The target is a putative host cell surface-exposed lipoprotein with an Ltp-like HTH region domain.

Target sequence: MAMKKKAIITLVSVATLATAVLPEATSIINSQPTIVYASTTTQKSAIRSAKNYAKMMHMSKQAIIDQLSSDMGDKFSEEDAQYAVDHIKVNYNKNALKSAKTYSKTMHMSKQGIYDQLIADTGDRFTEEEAQYAIDKLKADYNENALKAAKSYQKTMAMSPDAIFEQLISSAGDKFTESEAQYAVDNLDK

Starting minibinder: MERVKRQLEEGLEKALELAREAYKNDLGKKQTVANKLVKFYAAAIEYIEDNDLDEEQLQFVLRMAFSLMVVALPRSAQAEFDRAAREIMR

Predicted complex (target, then binder):
Amino acid sequence: MAMKKKAIITLVSVATLATAVLPEATSIINSQPTIVYASTTTQKSAIRSAKNYAKMMHMSKQAIIDQLSSDMGDKFSEEDAQYAVDHIKVNYNKNALKSAKTYSKTMHMSKQGIYDQLIADTGDRFTEEEAQYAIDKLKADYNENALKAAKSYQKTMAMSPDAIFEQLISSAGDKFTESEAQYAVDNLDK
Amino acid sequence: MERVKRQLEEGLEKALELAREAYKNDLGKKQTVANKLVKFYAAAIEYIEDNDLDEEQLQFVLRMAFSLMVVALPRSAQAEFDRAAREIMR
């Protein structure tokens, strides 16, 4: 099944919106950085980028490698990308926890939903050990997360409490426990 | 600086809307992509708020966030984005 064209256009629109805060974004894309300044500094440049991704964006080791070696990203060789991550000191457990905090606070995700996002090949690409560390350390109120998600479904999509309950527990969707989903629907505005 | 933060917050809200729609329609891979966009917007905003950046540093953070968002897109969307950008520049 092909991804719908509307869904692809929507994703591109969100990424394009990010370019609105960078007047030179189009110039950057078009010029495709003439960043190959000196071959003797390529490994140093890759290391500097890897450090920034890890510290500023809380990325996993594999996600940093992917970004560094991507044709649409930094275009380092896979060898130089691997070299860079081997030569930085990063606490990837802490990065996984910071990512989990964002997903809980900003998106009100379930425990299982956060775990699955952290390890997914199309997601954050943390190891299972790093994701488990994050879940174990995260201080989140998953009942409250479920309630906030339920309020969003009710207000923005006009869903009934019964439909909201089913959406919250969906293994393809929000992945809340039945207890959390029940708490959520019990505490919706009456 | 406040203008840039406001634009990033608008981007975050759009990414959140995309994520909510993906969850409602059970669009698995779109879910993980939308979630990454939310994460990158949120991380950029947090970094700008936690640090006293000059203009060059701000531009660097924004370019980094943009690059991460482009790479996060599915490959089919990357090609479409690249094609559209080239047409605009021609």
């Amino acid at each position: 099944m092909a991804m719908k064209k509307k869904a692809i256009i929507t994703l591109v629109s969100v990424a394009t919106l990010a370019t609105a805060v960078l007047p030179e974004a189009t110039s950057i894309i078009n010029s495709q950085p003439t960043i190959v300044y000196a071959s003797t500094t390529t490994q140093k440049s890759a290391i500097r980028s890897a450090k920034n991704y890890a510290k500023m964006m809380h990325m996993s080791k594999q996600a940093i490698i992917d970004q560094l070696s991507s044709d649409m990203g930094d275009k380092f060789s896979e060898e130089d990308a691997q070299y860079a991550v081997d030569h930085i000191k990063v606490n990837y457990n802490k990065n996984a926890l910071k990512s989990a905090k964002t997903y809980s606070k900003t998106m009100h995700m379930s425990k299982q939903g956060i775990y699955d996002q952290l390890i997914a090949d199309t997601g954050d690409r943390f190891t299972e050990e790093e994701a488990q560390y994050a879940i174990d350390k995260l201080k989140a109120d998953y009942n409250e997360n479920a309630l906030k998600a339920a309020k969003s479904y009710q207000k923005t999509m006009a869903m009934s409490p019964d439909a909201i309950f089913e959406q919250l527990i969906s293994s393809a969707g929000d992945k809340f426990t039945e207890s959390e989903a029940q708490y959520a629907v019990d505490n919706l505005d009456k | 600086m406040e203008r840039v933060k406001r634009q990033l917050e608008e981007g975050l809200e759009k990414a959140l809307e995309l994520a909510r729609e993906a969850y409602k329609n059970d669009l698995g891979k779109k879910q993980t992509v939308a979630n990454k966009l939310v994460k990158f917007y949120a991380a950029a905003i947090e970094y700008i708020e936690d640090n006293d950046l000059d203009e060059e540093q701000l531009q660097f953070v924004l370019r980094m966030a943009f690059s991460l968002m482009v790479v996060a897109l599915p490959r089919s969307a990357q090609a479409e984005f690249d094609r559209a950008a080239r047409e605009i520049m021609r």

All structures and effects on binding described here are computed predictions, not measurements.

## Trial 1: positions 24 and 77

Within the binder, changing Lys24 to Arg and Ala77 to Val does not alter predicted affinity. The loop residue Arg24 still rests on the target's Met157 but leaves Met159, while Val77, in helix 4, only grazes the target, as alanine did. The parent sequence, meaning the best design so far, remains the starting one.

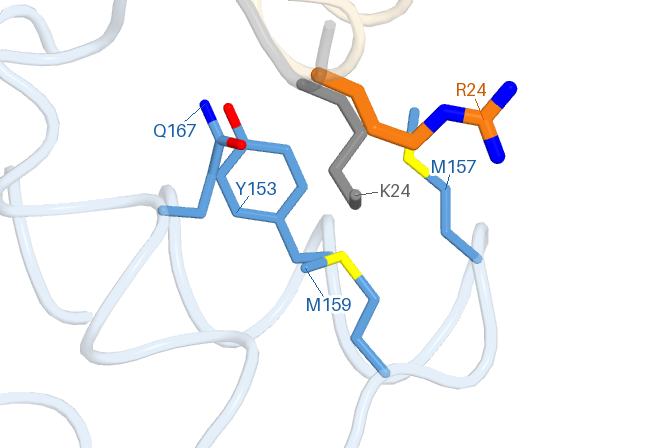
Lys24 to Arg near the target's Met157 and Met159, with the old side chain gray, the new one orange and target residues blue. Each close-up shows one of several predicted models, with close polar atoms joined by dashes; only those that persist from model to model count as bonds in the text.

## Trial 2: positions 23, 42 and 61

The expected effect of Tyr23 to Arg, Ala42 to Val and Val61 to Ile on affinity is negligible. Arg23, in helix 1, forms a salt bridge with the target's Asp174, and the larger Val42 and Ile61 settle against its Thr102 and Met56. Contacts elsewhere disappear as the binder shifts, perhaps cancelling those gains. The parent stays.

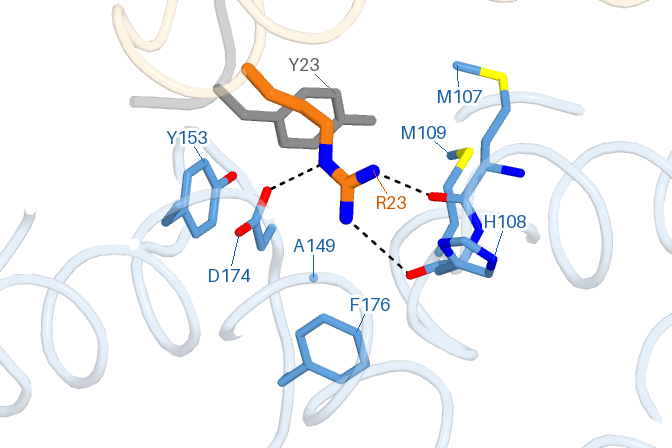
Tyr23 to Arg, with the target's Met107, His108 and Asp174.

## Trial 3: positions 30, 40 and 89

With Lys30 to Leu, Phe40 to Tyr and Met89 to Ser, predicted binding improves relative to the parent. Tyr40, in helix 2, keeps an aromatic ring against the target's Met57 and Met59, whose flexible side chains suit such packing. Leu30 gives up lysine's contact with the target's Ala7, and position 89 makes no lasting contact either way.

The binder also repositions, and its Tyr23 hydrogen bonds to the target's Tyr153. No single substitution can take the credit, and all three are carried forward.

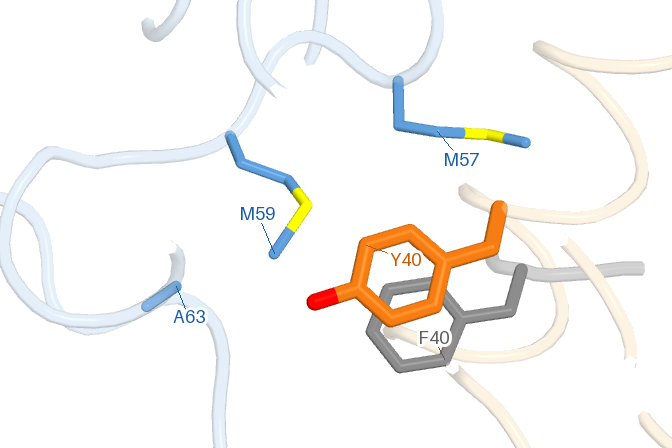
Phe40 to Tyr beside the target's Met57 and Met59.

## Trial 4: positions 64 and 75

Binding after Met64 to Val and Arg75 to Lys is predicted to be about the same. In helix 3, the shorter Val64 no longer reaches the target's Asn52 and Met56 but retains Tyr53 and Met57, suggesting that a smaller hydrophobic residue suffices. Neither residue at 75 engages the target consistently here. The parent is unchanged.

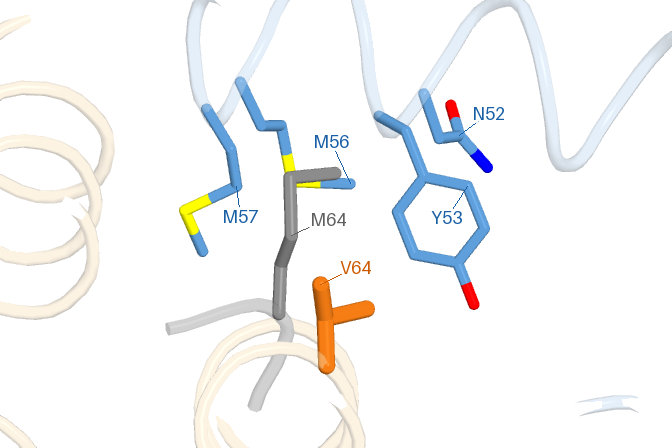
Met64 to Val among the target's Asn52, Tyr53, Met56 and Met57.

## Trial 5: positions 27 and 66

Changing Leu27 to Pro and Phe66 to Leu increases the binder's predicted affinity. Neither position, in helices 2 and 3 respectively, holds a stable target contact before or after, so direct contacts do not explain the gain. Proline often suits the start of a helix, and the effect may come through the binder's own shape.

In the shifted pose, the binder's Asn35 meets the target's Tyr103 and its Asp82 meets Met72, while its Tyr23 lets go of Tyr153. Both substitutions join the parent.

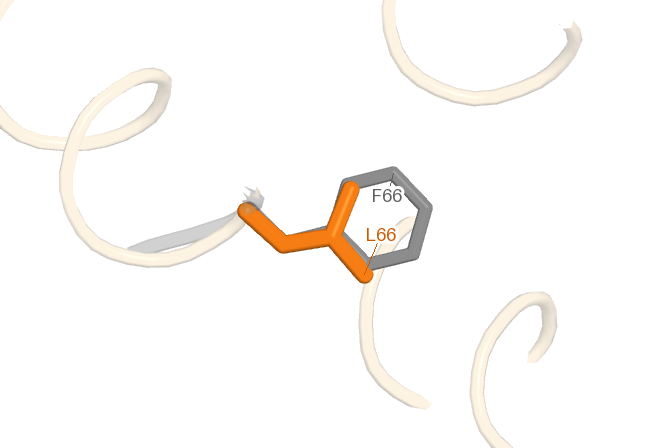
Phe66 to Leu, with no target residue close enough to draw.

## Trial 6: positions 65, 68 and 75

The predicted effect of Ala65 to Pro, Leu68 to Phe and Arg75 to Leu is strongly detrimental. Phe68, in helix 3, touches the same target residues as leucine (Tyr53, Met57, Met59 and Gln67), but its ring may fit poorly. Pro65 presses on the target's Met57 and could distort the helix. Leu75 cannot keep the salt bridge that the current parent's arginine makes with the target's Asp71. All three are discarded.

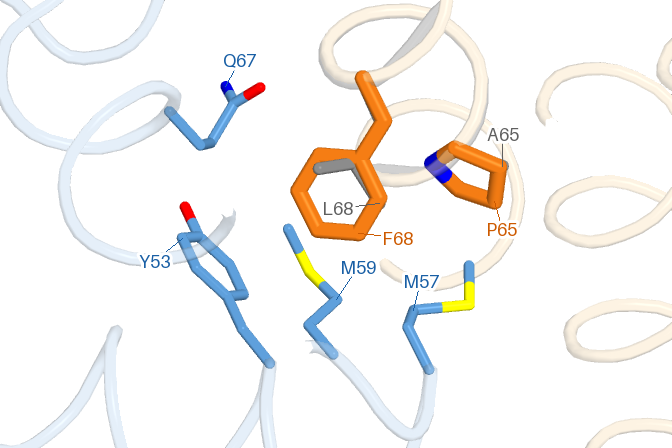
Leu68 to Phe and Ala65 to Pro by the target's Tyr53, Met57, Met59 and Gln67, with the old binder laid onto the new pose.

## Trial 7: positions 36 and 61

For Lys36 to Arg and Val61 to Ile, the prediction is essentially unchanged binding. Lys36, in helix 2, hydrogen bonds to the target's loop backbone at Thr122 and Gly123, whereas arginine keeps only the bond to Gly123. Ile61 again reaches the target's Met56 without evident benefit. The parent stands.

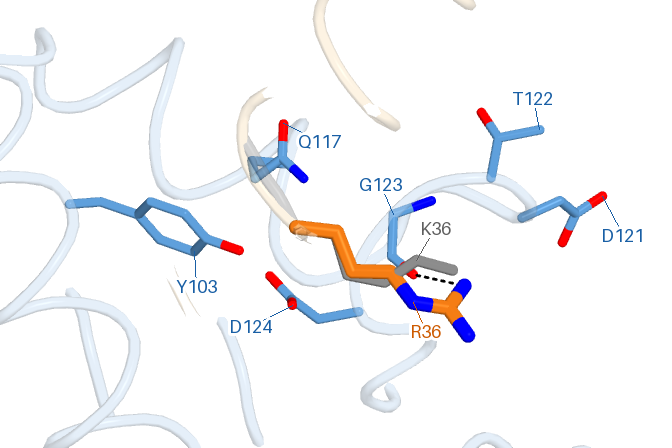
Lys36 to Arg at the target's Thr122 and Gly123, with the old binder overlaid on the new pose.

## Trial 8: positions 43 and 70

Binding after Ala43 to Tyr and Val70 to Tyr is predicted to be weaker. Ala43, in helix 2, simply rests on the target's Met57; tyrosine also reaches His58 and Lys98 and hydrogen bonds to Ser99. Tyr70, like valine, lies on the target's Met72. Despite the added contacts, the bulky rings may push the binder out of its preferred position, and neither is kept.

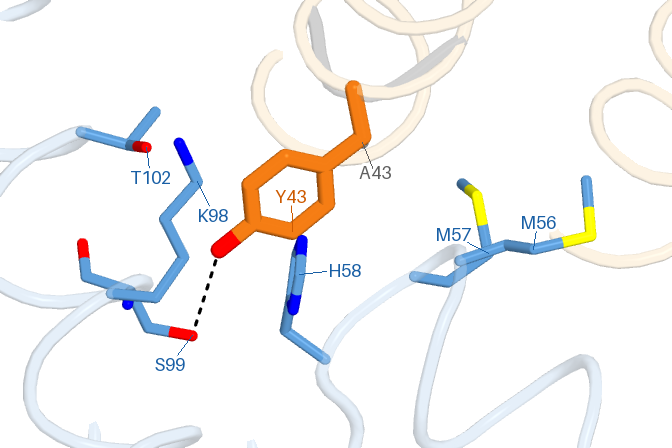
Ala43 to Tyr near the target's Met57, His58, Lys98 and Ser99, with the old binder overlaid on the new pose.

## Trial 9: positions 46, 64 and 65

Together, Glu46 to Asn, Met64 to Lys and Ala65 to Gln decrease predicted affinity. Lys64 gains a salt bridge with the target's Asp74 and stays on Tyr53, but abandons Met56 and Met57. Positions 46 and 65 have at most glancing contact. Since valine is tolerated at 64, trading hydrophobic packing for a charge is a plausible cause. The parent is retained.

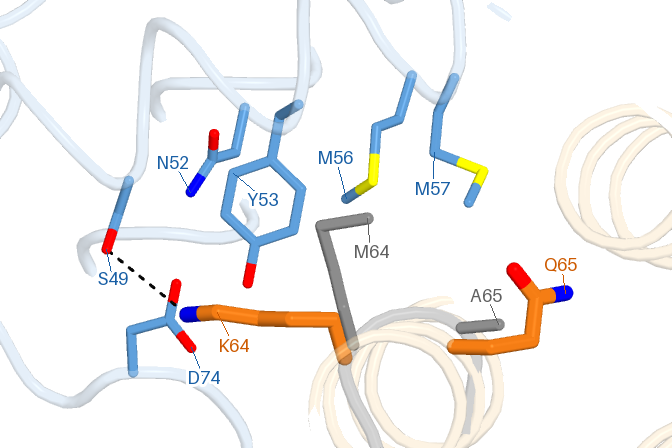
Met64 to Lys and Ala65 to Gln, with the target's Tyr53, Met56, Met57 and Asp74.

## Trial 10: positions 39 and 75

No real effect on affinity is expected from Lys39 to Asn and Arg75 to Gln. Asn39, in helix 2, preserves the hydrogen bond to the target's Ser99 and the packing on Tyr103, though it no longer reaches Thr102. The salt bridges from these positions to the target's Asp124 and Asp71 both vanish, so they appear dispensable. The parent carries on.

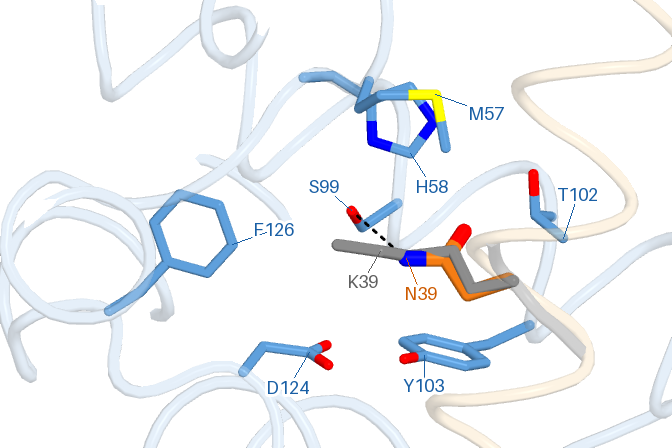
Lys39 to Asn near the target's Ser99, Thr102, Tyr103 and Asp124.

## Trial 11: positions 1, 38 and 60

With Met1 to Ser, Val38 to Arg and Phe60 to Ala, predicted binding is level with the parent's. Arg38, in helix 2, leans on the target's Met107 as valine did, presumably through its hydrocarbon stem. Position 60, in helix 3, swaps the target's Asn52 for Leu11, and position 1 has no steady partner. None is adopted.

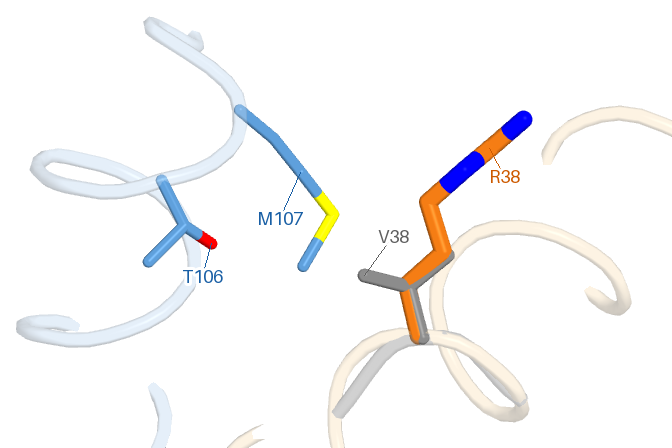
Val38 to Arg beside the target's Thr106 and Met107.

## Trial 12: positions 29, 68 and 71

Binding after Lys29 to Arg, Leu68 to Lys and Val71 to Thr is computed to be weaker. Arg29 moves against the target's Thr122, and both Lys68 and Thr71 hydrogen bond to its Gln67. However, Lys68 loses leucine's packing on the target's Tyr53 and Met57, and the binder's Met64 also leaves Met57. The new polar bonds probably cannot replace that hydrophobic contact, and the parent stays.

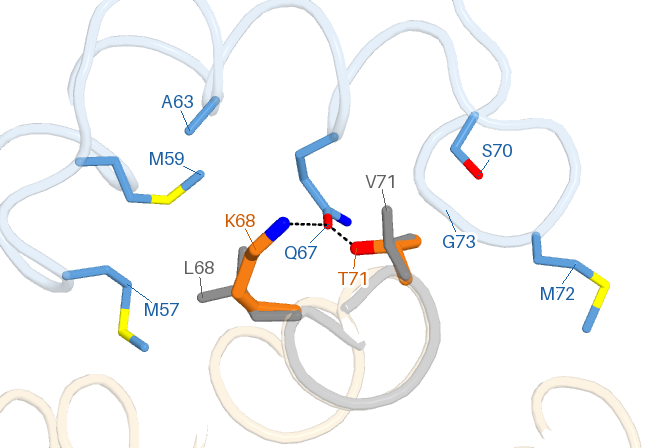
Leu68 to Lys and Val71 to Thr around the target's Met57, Met59, Gln67 and Ser70.

## Trial 13: positions 47 and 68

Changing Tyr47 to Phe and Leu68 to Phe greatly decreases predicted affinity. Phe47, in helix 2, still lies on the target's Met56, and Phe68 keeps leucine's neighbors, so the contacts reveal little. Trial 6 shares both Phe68 and a large drop, which points to a poor fit for the ring, although it is never tested alone. Both substitutions are dropped.

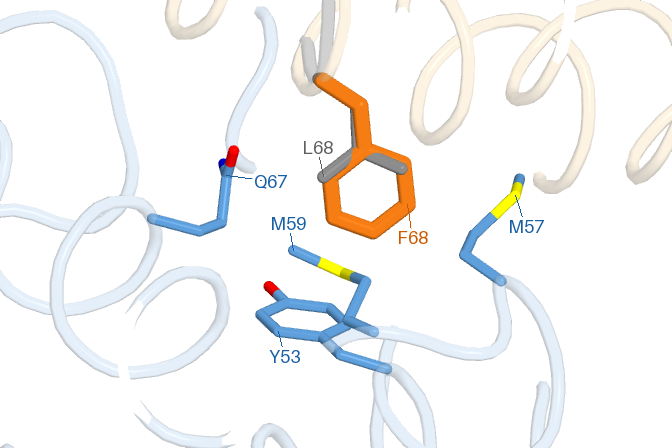
Leu68 to Phe among the target's Tyr53, Met57, Met59 and Gln67, with the old binder overlaid on the new pose.

## Trial 14: positions 32 and 38

The expected effect of Thr32 to Val and Val38 to Leu, both in helix 2, is neutral. Position 32 hydrogen bonds to the target's Gln117 through its own backbone, so the similarly shaped valine keeps that bond, along with the packing on Thr122. Leu38 takes valine's place on the target's Met107. The parent is unchanged.

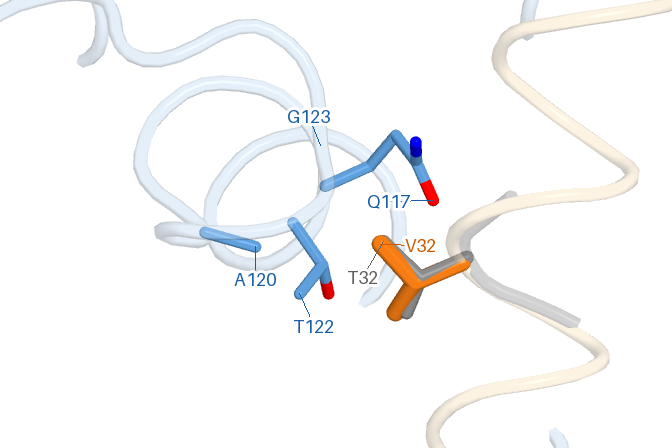
Thr32 to Val near the target's Gln117 and Thr122.

## Trial 15: positions 10, 32 and 43

For Glu10 to Arg, Thr32 to Val and Ala43 to Thr, predicted binding matches the parent's. Position 10, in helix 1, has no stable target contact, and Val32 now also touches the target's Ala120. Thr43 keeps alanine's contact with the target's Met57, suggesting room for modest growth. None is carried forward.

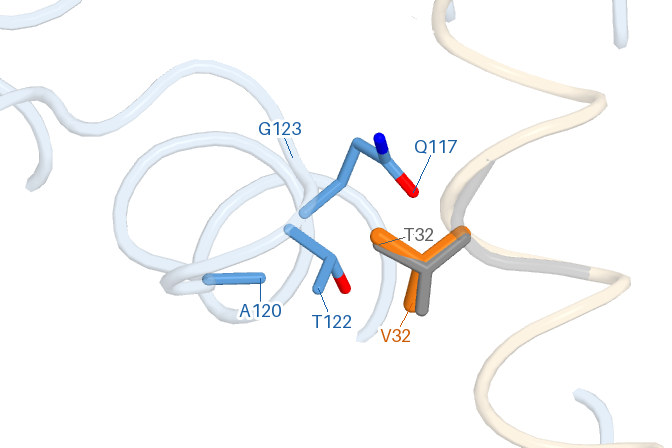
Thr32 to Val by the target's Gln117, Ala120 and Thr122, with the old binder overlaid on the new pose.

## Trial 16: positions 60 and 68

Binding after Phe60 to Gly and Leu68 to Gln is predicted to be weaker. Gln68 holds the target's Tyr53 and Met57 but loses Met59 and Gln67, and the binder's Tyr40 also slips off Met59. Gly60 gives up the target's Asn52. Because alanine is tolerated at 60, the polar residue at 68 is the likelier cause, though glycine may also loosen helix 3. The parent stands.

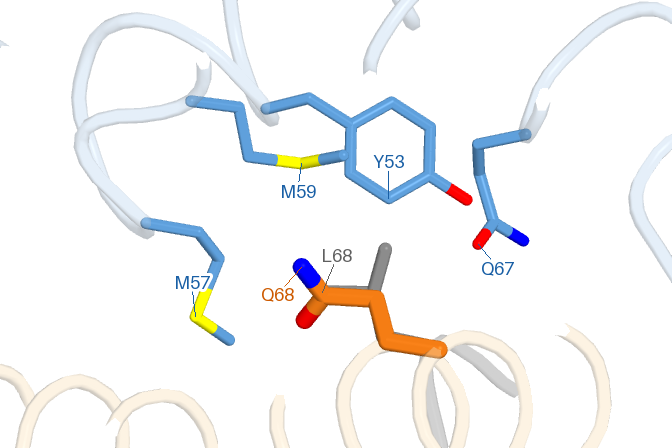
Leu68 to Gln, with the target's Tyr53, Met57, Met59 and Gln67.

## Trial 17: positions 33, 43 and 65

Changing Val33 to Ile, Ala43 to Asp and Ala65 to Val leaves predicted affinity about where it was. Ile33 and Val65 turn glancing contacts into packing on the target's Thr122 and Met57, respectively. Asp43 stays on Met57 and hydrogen bonds to the target's His58 and Thr102, while the binder's Lys39 loses its salt bridge. Size may therefore matter more than polarity at 43. The parent remains.

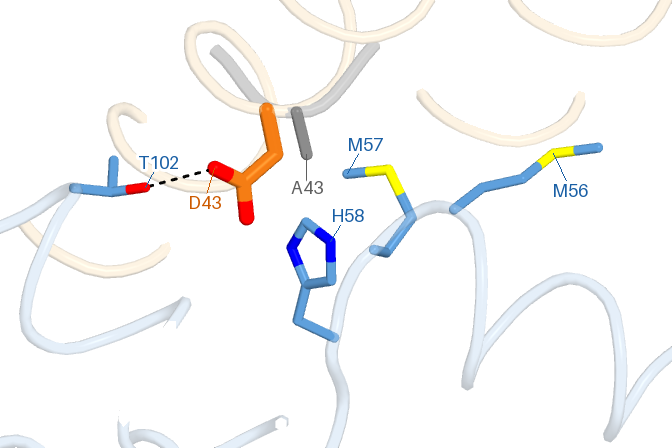
Ala43 to Asp near the target's Met57, His58 and Thr102.

## Trial 18: positions 38, 40 and 75

Little effect on affinity is expected from Val38 to Arg, Tyr40 to Phe and Arg75 to Glu. Arg38 again rests on the target's Met107, Phe40 keeps Met59 but not Met57, and Glu75 forfeits the salt bridge to Asp71. Restoring phenylalanine at no apparent cost suggests that the tyrosine hydroxyl is not essential. The parent is kept.

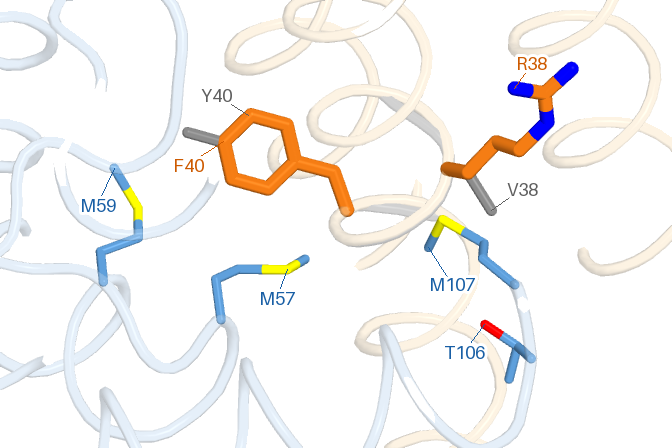
Tyr40 to Phe and Val38 to Arg, with the target's Met57, Met59 and Met107.

## The design and its interface

The best design comes from trial 5 and carries Leu27 to Pro, Lys30 to Leu, Phe40 to Tyr, Phe66 to Leu and Met89 to Ser. It is predicted to bind far better than the start, with a confidently modelled interface, although only Tyr40 among the new residues touches the target consistently.

Final sequence: MERVKRQLEEGLEKALELAREAYKNDPGKLQTVANKLVKYYAAAIEYIEDNDLDEEQLQFVLRMALSLMVVALPRSAQAEFDRAAREISR

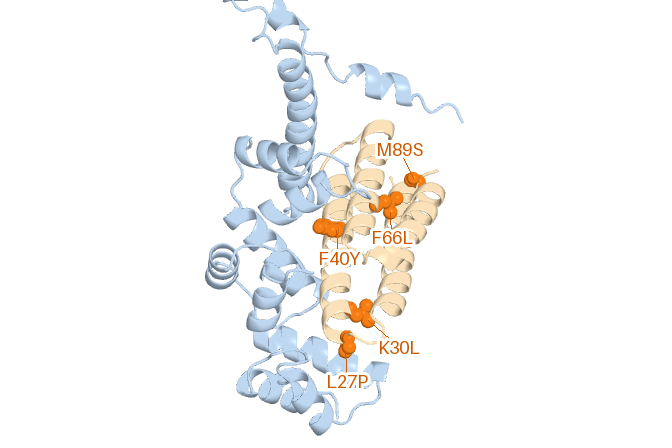
The final complex, with the target pale blue, the binder pale orange and side chains that differ from the start as orange spheres.

The predictions favor hydrophobic coverage of the target's Tyr53, Met56, Met57 and Met59 by binder helices 2 and 3. Leucine at 68 looks most important, since every variant replacing it fares worse, though always alongside other substitutions. Around it, the preferred residues are methionine or valine at 64, an aromatic at 40 and something small at 43.

Helix 2 also supplies polar anchors: the backbone at 32 and the Asn35 side chain bond to the target's Gln117, Lys36 to its Gly123 loop, and lysine or asparagine at 39 to its Ser99. Positions 38 and 75 tolerate varied side chains.

The predictions argue against aromatic, charged or polar residues at 68 and, less certainly, against lysine at 64, proline at 65 and paired tyrosines at 43 and 70. They favor preserving the hydrophobic fit over adding hydrogen bonds or salt bridges at its expense.